# Mutating a nanobody against a Bacillota RNA-binding protein

The target is an RNA-binding protein from Bacillota.

Target sequence: MCEANAYLLKNEKEELLMERVDRVVPQNGEIYLESIWGQRKTIAARIKELNLVDHRIILEPTQEGSI

Starting nanobody, numbered sequentially along the chain: QVQLQESGGGLVQAGGSLRLSCAASERSSSINSMGWFRQGPGKEREFAAAISLIVDFTYYADSVKGRFTISRDNDKNTVYLQMNSLKPDDTAVYYCAAPERGDLLSLIMGSDDLYWGQGTQVTVSS

A model of the two together, with the target as the first chain:
Amino acid sequence: MCEANAYLLKNEKEELLMERVDRVVPQNGEIYLESIWGQRKTIAARIKELNLVDHRIILEPTQEGSI
Amino acid sequence: QVQLQESGGGLVQAGGSLRLSCAASERSSSINSMGWFRQGPGKEREFAAAISLIVDFTYYADSVKGRFTISRDNDKNTVYLQMNSLKPDDTAVYYCAAPERGDLLSLIMGSDDLYWGQGTQVTVSS
């Protein structure tokens, strides 16, 4: 089973973005995420950390997509 | 269909180095990441390293972190695995792999939806 929860780093805090993500496709300046239930998001972020032992994906905003 | 071809395997002394290459038959429009797995004698195939072909991202298994470096040359549709400080436990058939749509989780977790090369033998003598 290949899944993890995705978090977006905002103001040095990890905010849950999507639970049980099973597809992660980095793109230029963006990242596509899909959950096991078919939820889909494409956001302006990049992978900061993968901790798959703990089932966590940490994303950080790109400069063009930062809030 | 993508075809992956490994090269660079061989026999090396413990403490030595080898560099593996994997060439993909198609340009990266259908492949956005690639990785390496290995299968030692009597063991299950295990993940070693992955690299995105699109963004600056690499990921390593703990057993090889700090000793192996994955890199890419997009102009040649090729990824490399530089293996340093080799140990006898690194003896394995090394397989190149790629997910169909750049899915990093499928690559790192070794799902059934990966394209695989034929493998190249690395033997590390004590």

All structures and outcomes here are computed predictions, and none has been checked by experiment.

Mutant 1. D103G, in the binder's CDR3, comes out behind the starting design in the prediction. The aspartate lies against target R23 and hydrogen-bonds to the backbone of target V24, whereas the glycine mutant has no reliably predicted binding pose. Removing the side chain probably costs an anchor on this target strand, and it may also loosen the loop. The starting design remains the incumbent, the best design so far.

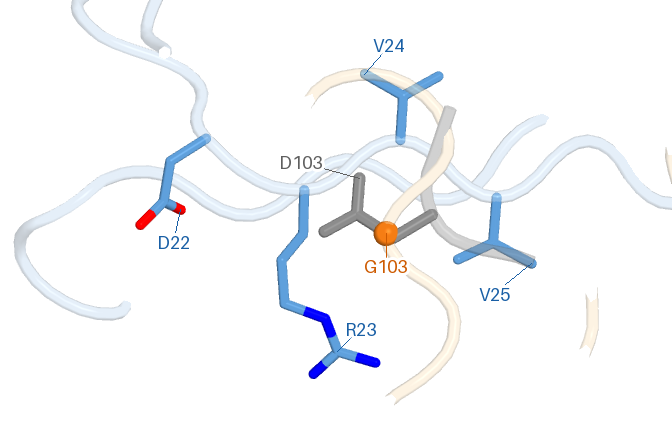
D103G is shown near target D22, R23, V24 and V25, with the old side chain in gray, the new residue in orange and the target's residues in blue. Each close-up shows one of several predicted models, with close polar atoms joined by dashes; the text counts only contacts that most of the models share.

Mutant 2. With M109V, also in CDR3, the prediction puts the design far behind the incumbent. Methionine rests against C2, in a loop at the target's N-terminus, and with valine the placement of the binder becomes uncertain. A plausible reading is that the long, flexible methionine reaches a surface that a short, β-branched side chain cannot.

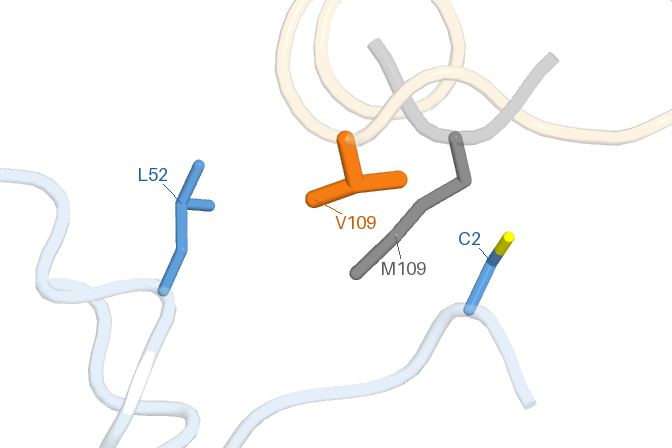
M109V is shown with target C2 and L52.

Mutant 3. The CDR2 mutation I54Y comes out about level with the incumbent. Isoleucine sits against Q27 in a target loop, while tyrosine only grazes the neighboring N28. Exchanging one contact for a lighter one makes little difference, which suggests that this polar patch asks little of the side chain. The binder keeps I54.

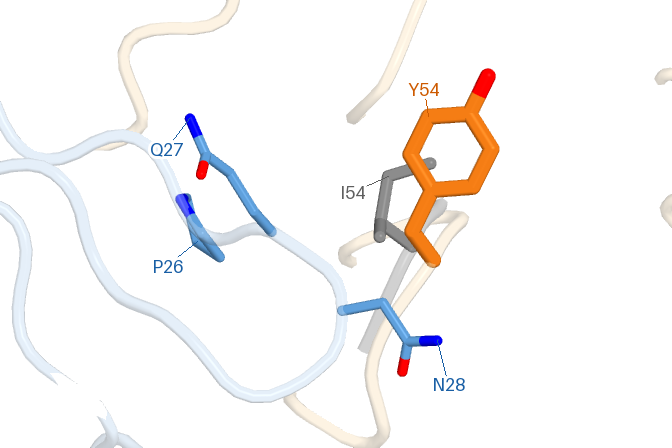
I54Y is shown beside target P26, Q27 and N28.

Mutant 4. F57S, further along CDR2, falls behind in the prediction. The phenylalanine ring covers I47 and L50, hydrophobic strand residues of the target, and the serine mutant yields no dependable pose. A small, polar side chain is presumably a poor substitute for a ring that shields this greasy patch from water.

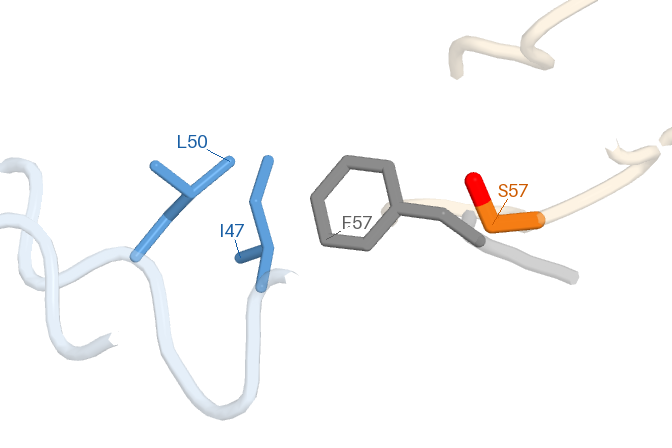
F57S is shown with target I47 and L50.

Mutant 5. In CDR1, N32G comes out far ahead in the prediction and becomes the incumbent. Asparagine only brushes target V25, and glycine makes no lasting contact with the target, so the gains lie elsewhere. Binder I54 now meets target P26, while binder D103 forms a salt bridge with target R23 and settles against target V25. Removing a marginal side chain seems to let the other loops seat more closely, although the backbone freedom of glycine could also contribute.

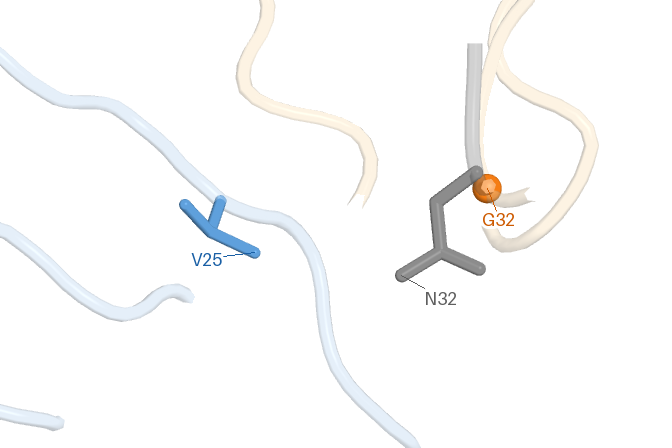
N32G is shown next to target V25.

Mutant 6. G102N, in CDR3, lands far behind the new incumbent. Glycine lightly touches target V24, V25 and P26, and asparagine keeps only the faint contact with V24 and V25. The interactions that arrived with N32G all disappear, including the salt bridge between binder D103 and target R23. The loop may pass too close to the target here to accommodate a side chain, or it may need a conformation that suits glycine.

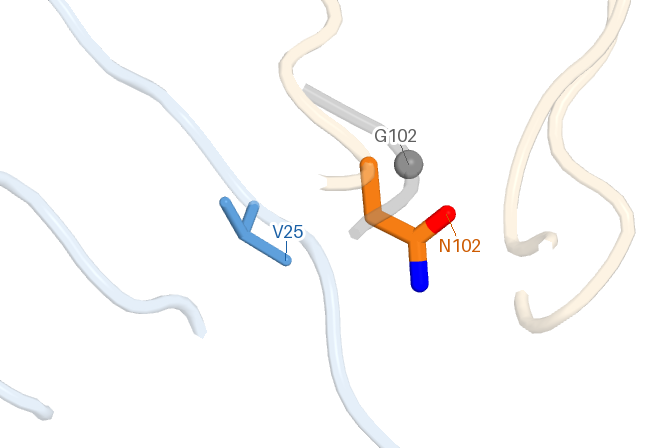
G102N is shown next to target V25.

Mutant 7. The charge reversal D112R, in CDR3, comes out ahead in the prediction and is carried forward with N32G. Aspartate has no stable contact with the target. Arginine forms a salt bridge with target D22, hydrogen-bonds to its backbone and lies along target R23, despite their like charges. Elsewhere, binder M109 gains target L52 and binder S111 gains target C2, while binder I54 and D103 lose target P26 and V25, respectively. Pairing with the acidic D22, together with the added packing, appears to outweigh those losses and any repulsion.

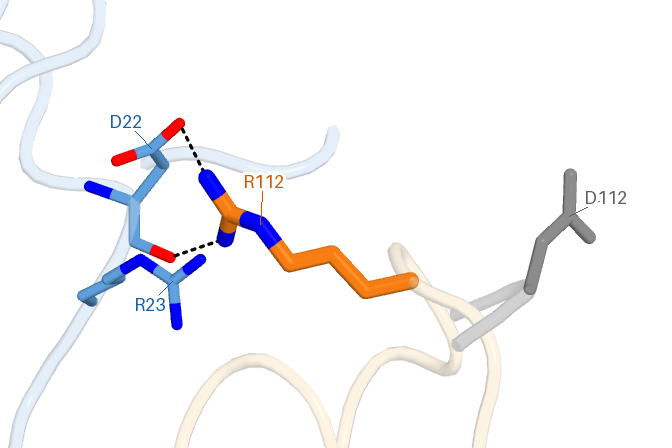
D112R is shown with target D22 and R23, with the old binder laid onto the new pose.

Mutant 8. Made on this incumbent, D103N comes out behind. Asparagine still lies against target R23 and hydrogen-bonds to the target backbone, now at D22 as well as V24, but a neutral amide cannot form the salt bridge. Binder R112 also parts from target R23, and binder L105 shifts from target L52 to I57. Since the two side chains are nearly the same size, the lost charge is the likeliest cause. Aspartate may also make it easier for the binder's and target's arginines to sit together.

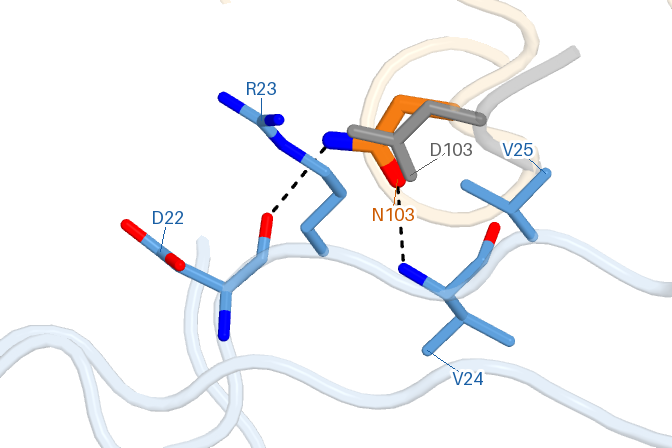
D103N is shown along the target strand from D22 to V25.

Mutant 9. D103Y, at the same position, ends up far behind in the prediction. The aspartate's salt bridge to target R23 and hydrogen bond to target V24 give way to a complex too uncertain to interpret. Tyrosine lacks the charge, as glycine and asparagine do, and its bulk may also crowd the strand.

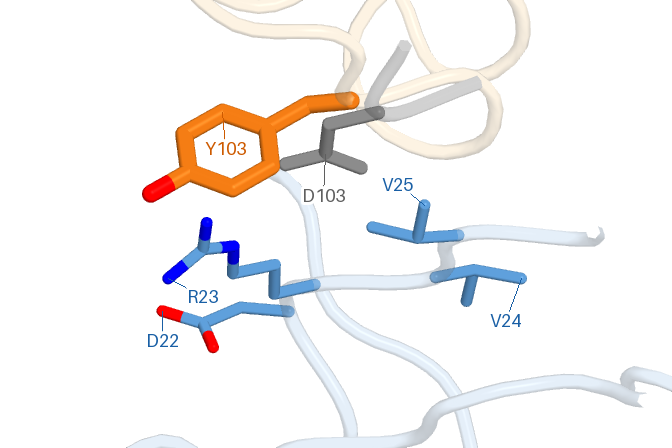
D103Y is shown with target D22, R23, V24 and V25.

Mutant 10. The prediction places Y59S, in CDR2, behind the incumbent. Tyrosine leans on target L50, while serine has no consistent contact with the target. Serine is probably too short to help binder F57 cover this hydrophobic surface.

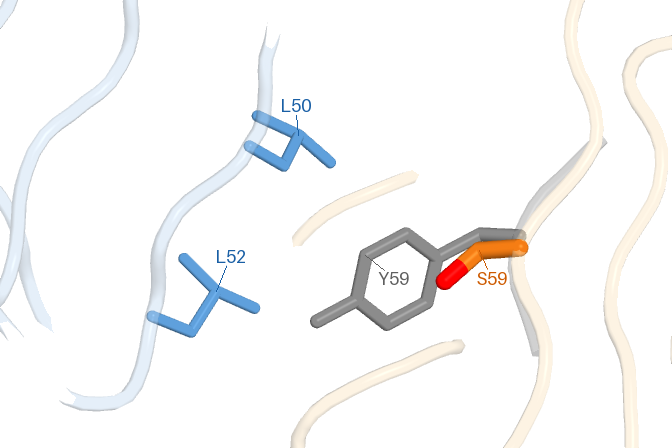
Y59S is shown near target L50 and L52.

Mutant 11. L104K, in CDR3, comes out far behind. The leucine residue makes a backbone-to-backbone hydrogen bond with target V24, and its side chain presses on target P26. With lysine, no trustworthy pose emerges. Lysine could in principle make the same backbone bond, so the trouble likely comes from fitting a longer, charged side chain into a nonpolar site.

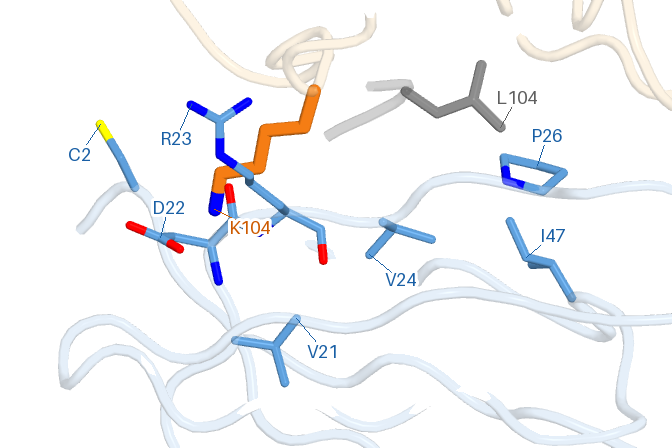
L104K is shown among target residues including V24, P26 and I47, with the mutant laid onto the earlier design's pose.

Mutant 12. R112K, in CDR3, leaves the design behind the incumbent in the prediction. Where arginine engages target D22 and R23, lysine holds no steady contact, and binder S111 loses target C2 as well. Positive charge alone is apparently not enough. Arginine's flat guanidinium group offers more reach and more ways to hydrogen-bond, which may be what this site requires.

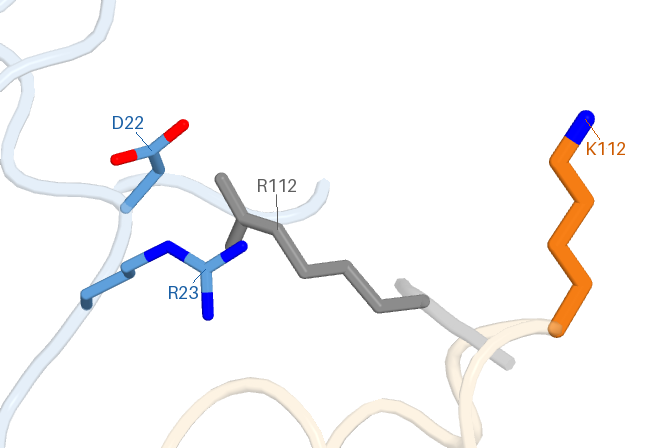
R112K is shown with target D22 and R23.

Mutant 13. Back in CDR2, Y59L comes out far behind in the prediction. Leucine contacts target L50 just as tyrosine does, so the contacts do not explain the drop, or why it is larger than with serine. Both mutants point to a preference for tyrosine that simply touching L50 does not satisfy.

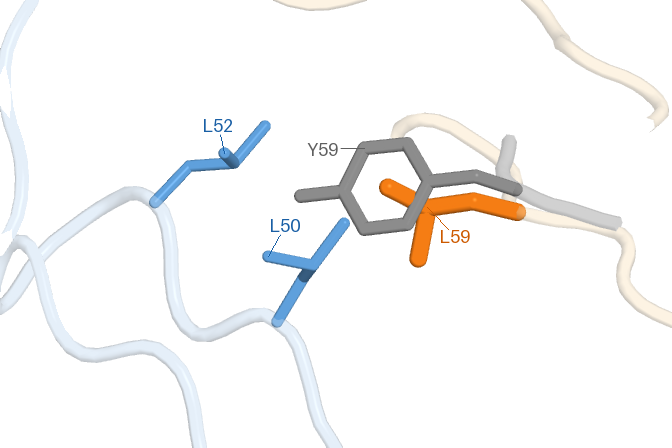
Y59L is shown near target L50 and L52.

Mutant 14. The CDR3 mutation L104W puts the design far behind the incumbent. Leucine's backbone bond to target V24 and its fit against target P26 are replaced by a pose that cannot be predicted with confidence. Tryptophan is hydrophobic but much larger, and it may hold the two backbones apart. Together with L104K, this suggests a site that selects for size as well as nonpolar character.

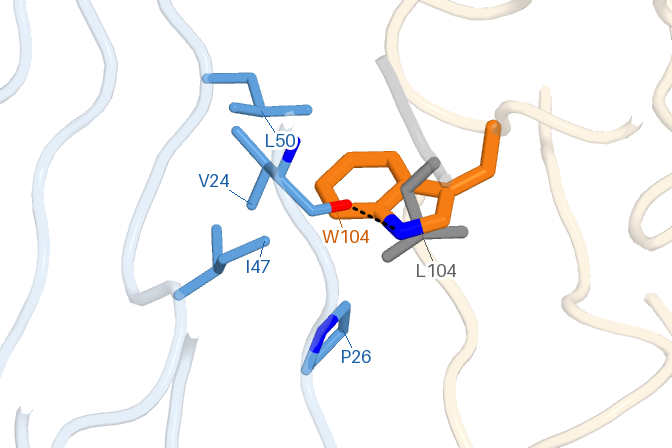
L104W is shown with target V24, P26, I47 and L50.

Mutant 15. F57L, in CDR2, finishes far behind in the prediction. Phenylalanine spans target I47 and L50, but leucine reaches only I47. CDR3 also rearranges: binder L105 trades target L52 for I57, binder M109 picks up target H55, and binder S111 hydrogen-bonds to the backbone of target D22. These additions do not rescue the mutant. The broad ring seems to matter, though the contacts leave it unclear why leucine costs more here than serine does on the starting design.

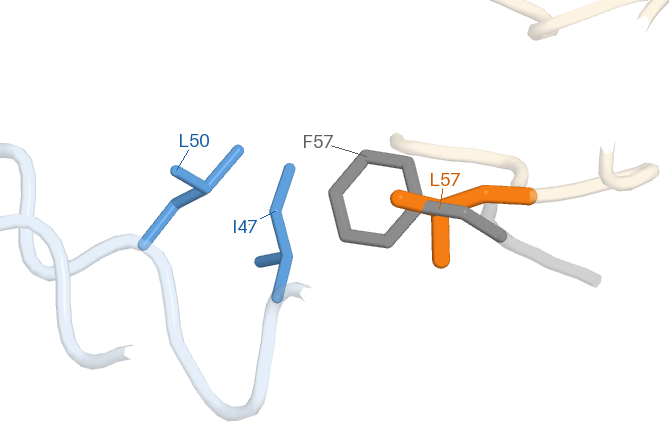
F57L is shown with target I47 and L50.

Mutant 16. With V55W, in CDR2, the prediction is roughly a tie, and the incumbent stays. Tryptophan keeps valine's contact with target P26 and extends to target E30 and R46. Binder I54 regains target P26, and binder Y59 reaches target L52 as binder M109 loses it. There is evidently room for a large side chain, but the wider footprint brings no clear predicted benefit.

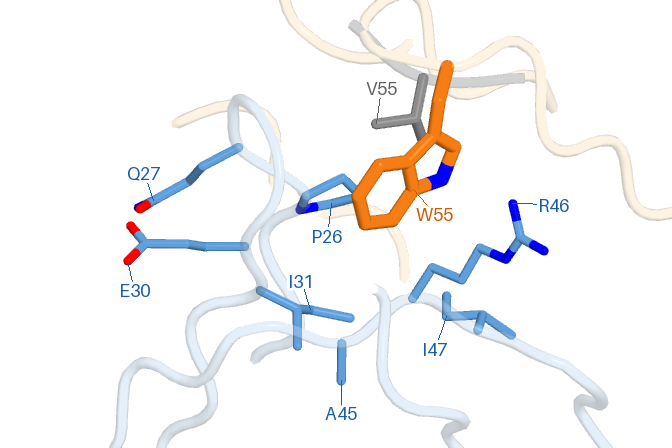
V55W is shown among target residues including P26, E30 and R46.

The best design overall is mutant 7, which carries N32G and D112R. It comes out far ahead of the starting nanobody in the prediction, and its interface is modelled with confidence.

Final sequence: QVQLQESGGGLVQAGGSLRLSCAASERSSSIGSMGWFRQGPGKEREFAAAISLIVDFTYYADSVKGRFTISRDNDKNTVYLQMNSLKPDDTAVYYCAAPERGDLLSLIMGSRDLYWGQGTQVTVSS

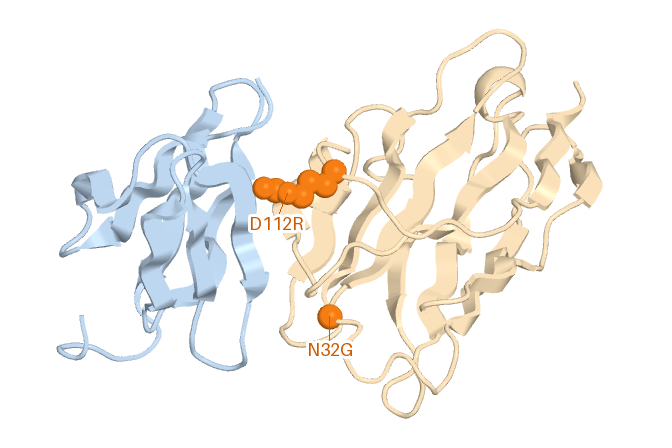
The whole final complex is shown with the target in pale blue, the binder in pale orange and the mutated residues, G32 and R112, as orange spheres.

Against this target, the predictions favor a binder whose CDR3 lies closely along the target strand from V21 to P26 and complements its charges. That means aspartate at binder position 103 for target R23, arginine at 112 for target D22, and leucine at 104, where the backbone bonds to target V24 and the side chain meets target P26. Glycine is preferred to asparagine at binder positions 32 and 102, probably because it allows this close approach.

Around that strand, the predictions favor well-fitted hydrophobic cover: the binder's aromatic F57 over target I47 and L50, its Y59 on target L50, and its long M109 against target C2 and L52. Binder L105 and I108 also contact target L52, and binder R101 pairs with target E34, but no mutant tests their importance. Binder positions 54 and 55 each accept the larger aromatic residue tried, without clear gain. The changes to avoid in the binder are removing the charge at 103, substituting lysine at 112, putting charge or bulk at 104, adding a side chain at 102, and shrinking 57, 59 or 109, even to another hydrophobic residue.